# Mutating a helical minibinder against a YdeI/OmpD-associated family protein

A helix-borne tryptophan marked this site on the target, a bacterial YdeI/OmpD-associated family protein. Around it lay tyrosines, methionines and a basic patch of arginines and lysines. All structures and binding outcomes here were predicted by computer, and none was measured.

Target sequence: MPGYLRQALEERGLMDAYQARPPYQRNDYVGWIDRAKRSETKVRQLEQMLDELATGDRYMKMPYHAKTAPGGNAPPGARASGLQC

Starting binder, 89 residues: SRRMRRIKALKREADEEFERLKDELRRRLSPGAFEDFRLRQGFLETEAAEAIEEAEKEGEEEEDLEEAEEAAEFYRRFMRRRAAAVAAQ

Here is the predicted structure of the unmutated complex.
Amino acid sequence: MPGYLRQALEERGLMDAYQARPPYQRNDYVGWIDRAKRSETKVRQLEQMLDELATGDRYMKMPYHAKTAPGGNAPPGARASGLQC
Amino acid sequence: SRRMRRIKALKREADEEFERLKDELRRRLSPGAFEDFRLRQGFLETEAAEAIEEAEKEGEEEEDLEEAEEAAEFYRRFMRRRAAAVAAQ
Repeated sequence: MPGYLRQALEERGLMDAYQARPPYQRNDYVGWIDRAKRSETKVRQLEQMLDELATGDRYMKMPYHAKTAPGGNAPPGARASGLQC
Repeated sequence: SRRMRRIKALKREADEEFERLKDELRRRLSPGAFEDFRLRQGFLETEAAEAIEEAEKEGEEEEDLEEAEEAAEFYRRFMRRRAAAVAAQ
């Protein structure tokens, strides 16, 4: 994981949300942002990832619902025992 | 512009492969596995589409064309791997 991505996730308090995503999504996000050639594009893509992690219900603008993963899409700390559905 | 047409053709090929395979994969995969496939396909399609759009807006600069080509090729390869897996039974 590039240092700037780790720092942005930690600054927004989104590292747990990121790690709750399936490995393919984490790899897809990192690859997507890392492949961007223009700085302004990298910044825009980074902000989109952070926003989608913050809401928890999107993946590349598509609706996304966390499966039985700990933490889920709800704000951290809502339930100690995990998700209900 | 000829390179852009090739890049768009790579993406179109992958889009068409998705349409050919989606019903079979829905039958073969568990609902959760199919959802993961659909989300991954959607990510790659969107990455390719946005990279193509960006290259067009920026006047088809070399860096933007390389980015779009890489995204389209990766999307196409992802779909080809799925097609090969279906063909193998």

On binder helix 2, Phe43 rested against target Asp28, Trp32, Tyr59 and Met60, while Arg40 and Glu47 formed salt bridges with target Asp28 and Arg35, respectively. Acidic side chains from helices 2 and 3 faced target Lys37, Arg38 and Arg44. Each design was made from, and compared with, the best one so far, called the template.

## Design 1

Threonine 46 to phenylalanine and aspartate 64 to glutamine lowered predicted affinity. On helix 2, the ring reached beyond target Met60 to Trp32, Gln48 and Lys61. On helix 3, the glutamine gave up a salt bridge to target Arg38, and elsewhere binder Asp36 left target Tyr24. These losses may have outweighed the added packing.

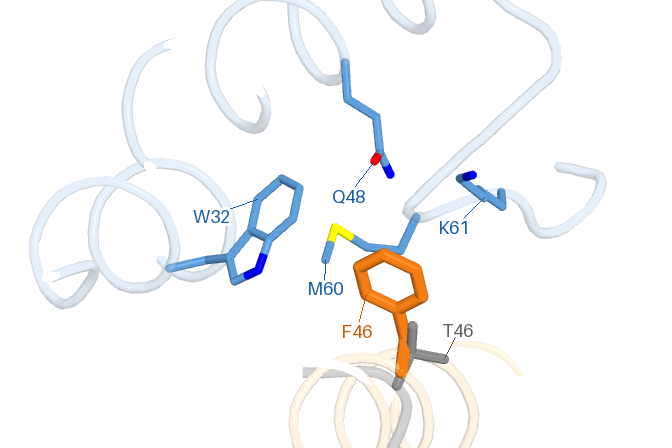
Threonine 46 (gray) to phenylalanine (orange), with target Trp32, Gln48, Met60 and Lys61 in blue. Throughout, dashed lines are the polar contacts of just the one model drawn; some don't hold up in repeat predictions, and the text doesn't count them.

## Design 2

Threonine 46 to isoleucine and arginine 82 to methionine gave a better predicted binder, which became the template. Isoleucine kept the contact with target Met60, plausibly suiting that nonpolar neighbor better than threonine had. Position 82, on helix 3, had no lasting target contact before or after. Neither mutation was tested alone.

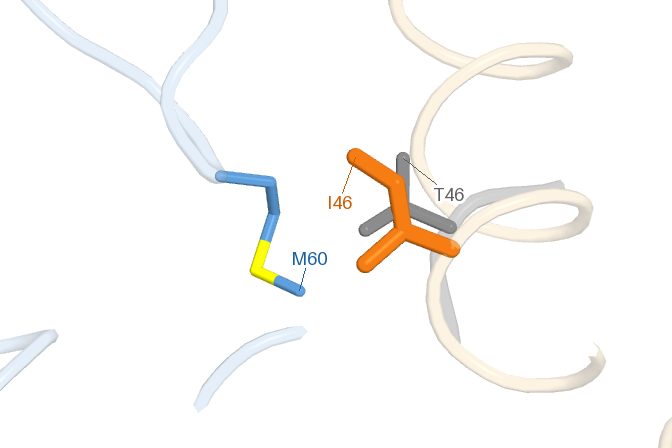
Threonine 46 to isoleucine, beside target Met60.

## Design 3

With glutamate 54 to lysine and glutamate 58 to glutamine, predicted affinity fell. Both helix 2 glutamates had formed salt bridges with target Arg38. In a shifted pose, Gln58 lost contact, while Lys54 paired with target Glu40 but sat near Arg38 and Arg44, which probably repelled it.

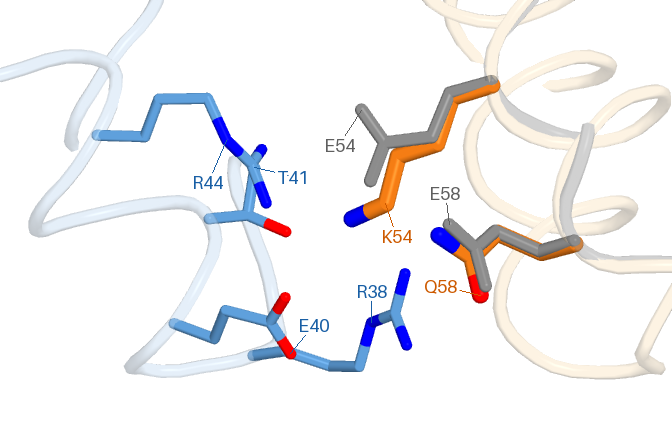
Glutamate 54 to lysine and glutamate 58 to glutamine near target Arg38, Glu40 and Arg44, with the template overlaid on the new pose.

## Design 4

Leucine 39 to tryptophan and glycine 42 to glutamate made a far poorer predicted binder. On helix 2, the leucine had nestled against target Tyr59 and Met62, and the glycine had grazed Met62. No reliable pose emerged, so crowding by the larger side chains remained a guess.

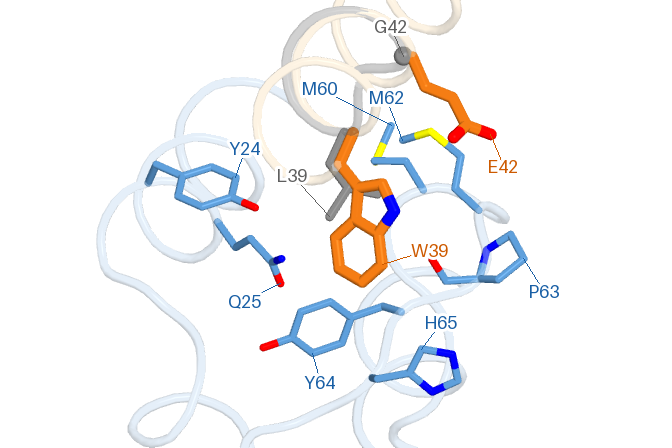
Leucine 39 to tryptophan and glycine 42 to glutamate, overlaid on the template's pose near target Tyr24, Met62 and Tyr64.

## Design 5

Glutamate 50 to arginine cut predicted affinity sharply. This helix 2 glutamate had hydrogen-bonded to target Trp32, whereas the arginine brought positive charge close to target Arg44. The binder shifted and its Phe43 left target Tyr59, possibly because of that repulsion.

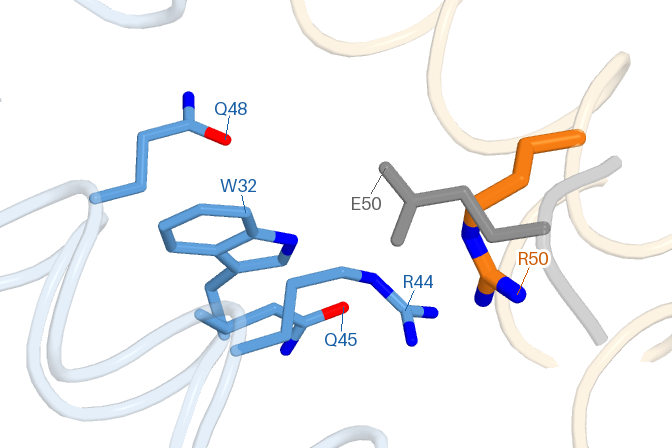
Glutamate 50 to arginine, with target Trp32 and Arg44.

## Design 6

Glutamate 50 to alanine also produced a far poorer predicted binder, with no dependable pose. Alanine could neither repel target Arg44 nor accept a side-chain hydrogen bond from Trp32. Together, the two substitutions suggested that the carboxylate itself mattered.

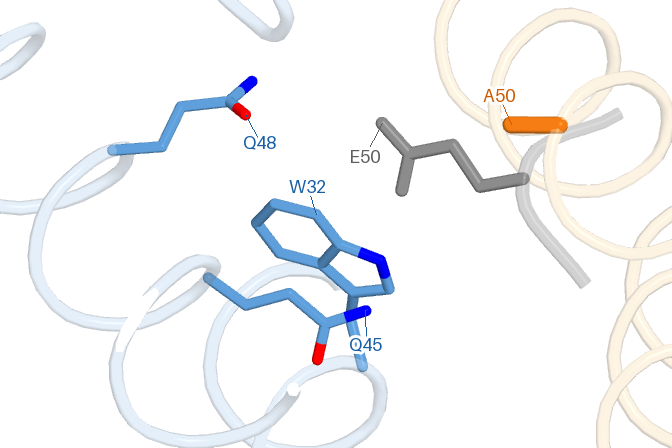
Glutamate 50 to alanine, with target Trp32, Gln45 and Gln48.

## Design 7

Glutamate 67 to glutamine raised predicted affinity and was carried forward. On helix 3, the amide kept the packing and backbone hydrogen bond with target Lys37 and added contact with target Ala36. As the pose shifted, binder Asp36 regained target Tyr24 and binder Phe43 reached target Tyr29, though binder Glu54 left target Arg38 and Thr41. A neutral group able to both donate and accept hydrogen bonds may have suited this stretch of backbone better.

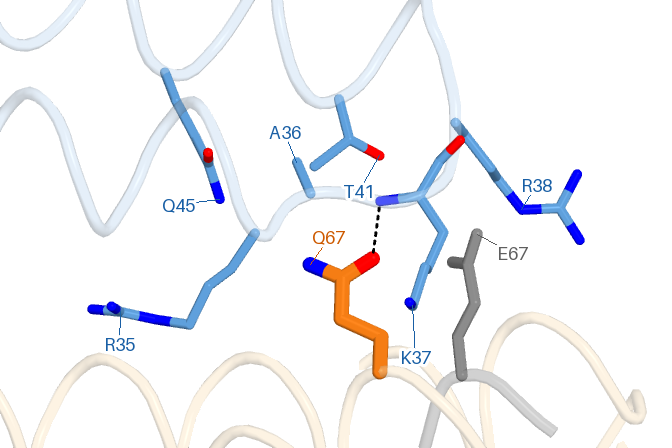
Glutamate 67 to glutamine, with target Ala36, Lys37 and Arg38.

## Design 8

Phenylalanine 43 to tyrosine sent predicted affinity down steeply. The phenylalanine had sat among target Asp28, Tyr29, Trp32, Tyr59 and Met60, and the variant could not be placed with confidence. This largely nonpolar pocket probably lacked room or a partner for the added hydroxyl.

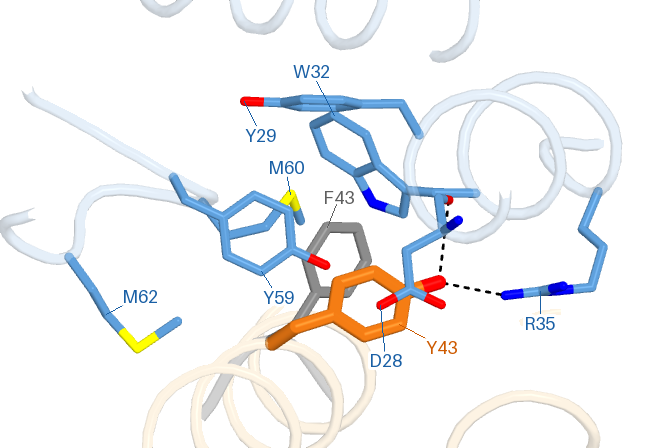
Phenylalanine 43 to tyrosine, among target Tyr29, Trp32, Tyr59 and Met60.

## Design 9

Glycine 42 to glutamate and phenylalanine 74 to glutamate yielded a much poorer predicted binder. Glu42 pressed against target Met62, and position 74, on helix 3, still touched target Arg35. The pose moved, however, parting binder Leu39 from target Tyr64. Either the charge beside methionine or the missing ring could have been responsible.

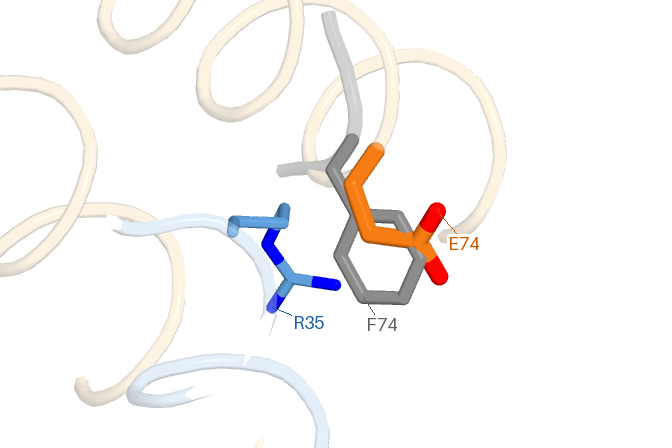
Phenylalanine 74 to glutamate, beside target Arg35.

## Design 10

After isoleucine 46 to methionine and glutamine 89 to tyrosine, predicted affinity fell sharply. Met46 kept target Met60 but traded Met62 for Trp32, and in the altered pose binder Phe43 lost target Tyr29. Position 89, at the binder's end, made no stable contact either way, leaving the methionine a likelier but unproven cause.

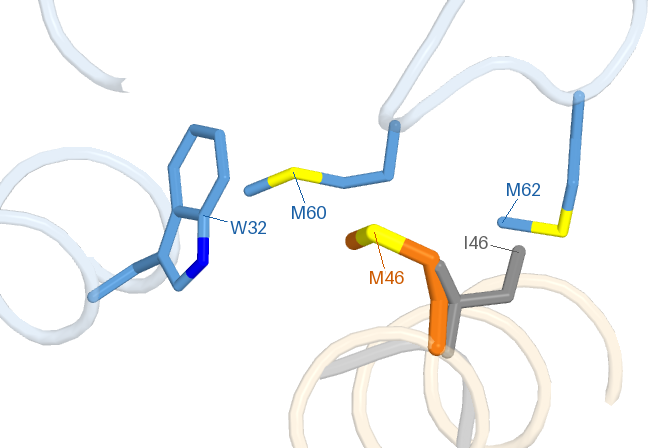
Isoleucine 46 to methionine, with target Trp32, Met60 and Met62.

## Design 11

Glutamate 63 to aspartate and glutamine 89 to lysine left predicted affinity about level, and the template was retained. The shorter helix 3 acid still touched target Lys37 but lost its salt bridge to Arg38, while Lys89 found no steady partner. That bridge appeared dispensable here.

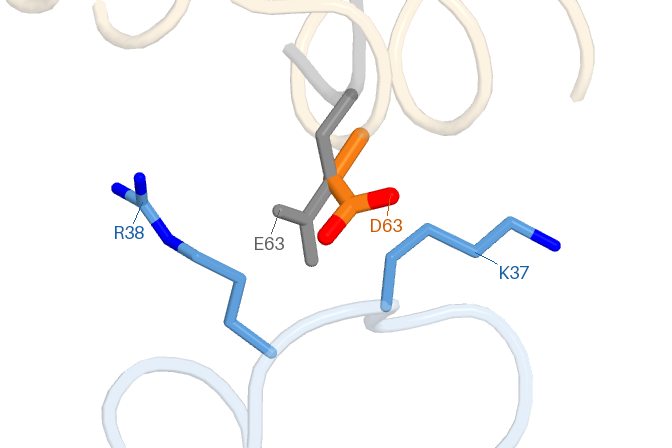
Glutamate 63 to aspartate, with target Lys37 and Arg38.

## Design 12

Leucine 39 to histidine and arginine 81 to lysine gave a poorer predicted binder. Histidine gained target Tyr24 and a hydrogen bond to the Pro63 backbone but lost Met62, hinting that nonpolar packing was worth more. Position 81, on helix 3, stayed out of steady contact.

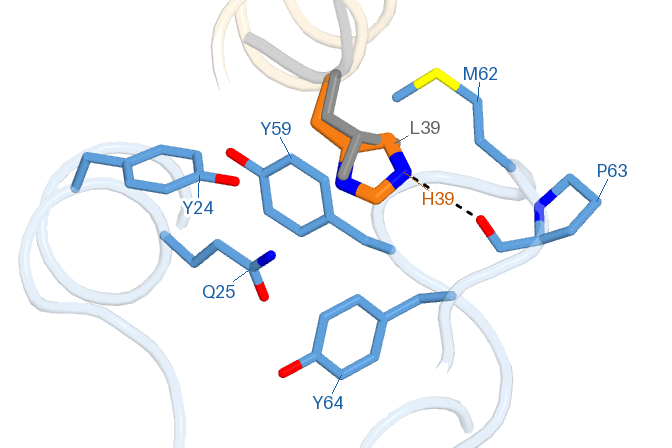
Leucine 39 to histidine, with target Tyr24, Tyr59, Met62, Pro63 and Tyr64.

## Design 13

Phenylalanine 74 to glutamate and methionine 82 to isoleucine greatly reduced predicted affinity. Position 74 lost target Arg35, and position 82, which in this template touched target Ala80 and Leu83, moved to Cys85. The shifted pose also separated binder Asp36 from target Tyr24. Either mutation might have driven the rearrangement.

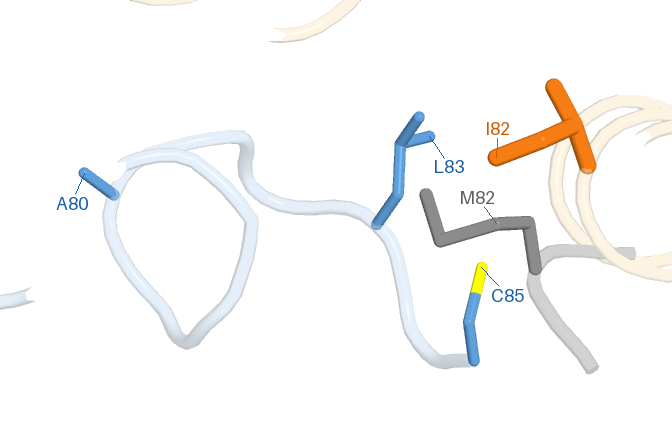
Methionine 82 to isoleucine, with target Ala80, Leu83 and Cys85.

## Design 14

Aspartate 36 to leucine with phenylalanine 74 to glutamate was a far poorer predicted binder, lacking a trustworthy pose. On helix 2, Asp36 had hydrogen-bonded to target Tyr24 and paired with target Lys67, which a leucine side chain could not do. Every design carrying Glu74 had fared badly, though none isolated it.

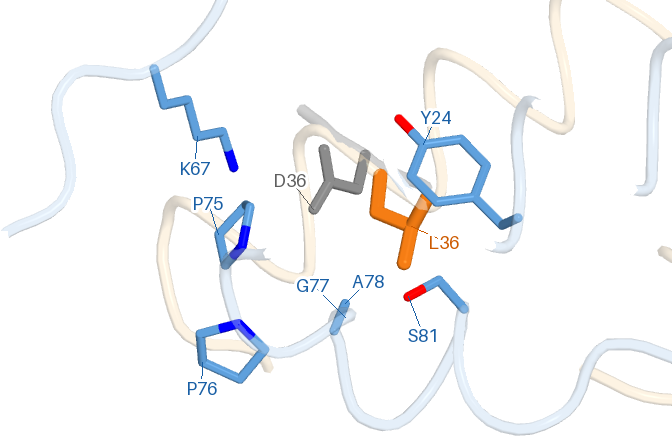
Aspartate 36 to leucine, overlaid on the template's pose near target Tyr24 and Lys67.

## Design 15

Aspartate 36 to alanine and glutamine 67 to alanine brought a large fall in predicted affinity. Binder position 36 let go of target Tyr24 and Lys67, and binder position 67 of target Ala36 and Lys37. The binder shifted and made other contacts, which apparently could not replace these polar anchors.

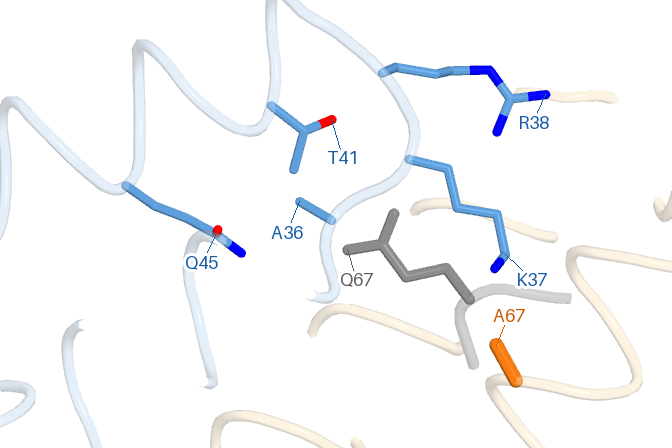
Glutamine 67 to alanine, with target Ala36 and Lys37.

## Design 16

With alanine 48 to valine and glutamate 58 to histidine, both on helix 2, predicted affinity rose, and the pair was kept. Neither position had held a steady target contact, and afterward His58 only brushed target Arg38. Elsewhere, binder Glu61 gained a salt bridge to target Arg38, and binder Glu66 met target Lys37. The mutated residues' own contacts did not explain the gain.

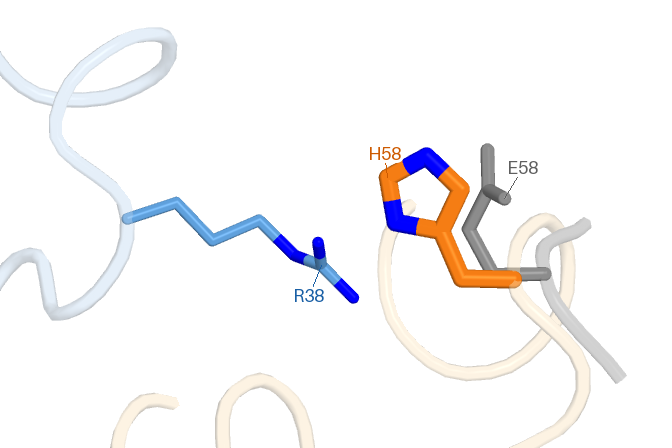
Glutamate 58 to histidine, beside target Arg38.

## What the target wanted

Design 16 was the best overall, a far better predicted binder than the start. It carried Ile46, Val48, His58, Gln67 and Met82.

Final sequence: SRRMRRIKALKREADEEFERLKDELRRRLSPGAFEDFRLRQGFLEIEVAEAIEEAEKHGEEEEDLEQAEEAAEFYRRFMRRMAAAVAAQ

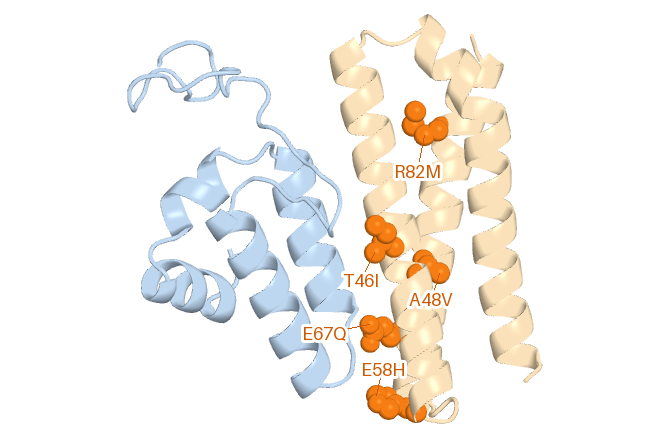
The final complex, with the target pale blue, the binder pale orange and side chains changed from the start as orange spheres.

The predictions favored a nonpolar core on binder helix 2: leucine at 39 against target Tyr59 and Met62, phenylalanine at 43 beside Trp32, and isoleucine at 46 against Met60 and Met62. Around it, they favored glutamate at 50, finally paired with target Lys61, and glutamine at 67 for the target Lys37 backbone. Paired mutations gave less direct support to binder Asp36 and Phe74, and to acids at 54 and 64 facing the target's arginines. Binder Arg40 and Glu47 kept their salt bridges but were never varied.

The predictions disfavored tyrosine at 43 and loss of the acid at 50. With less certainty, they also argued against positive charge facing the basic patch, added bulk or polarity at 39 and 42, glutamate at 74, and removal of the polar anchors at 36 and 67.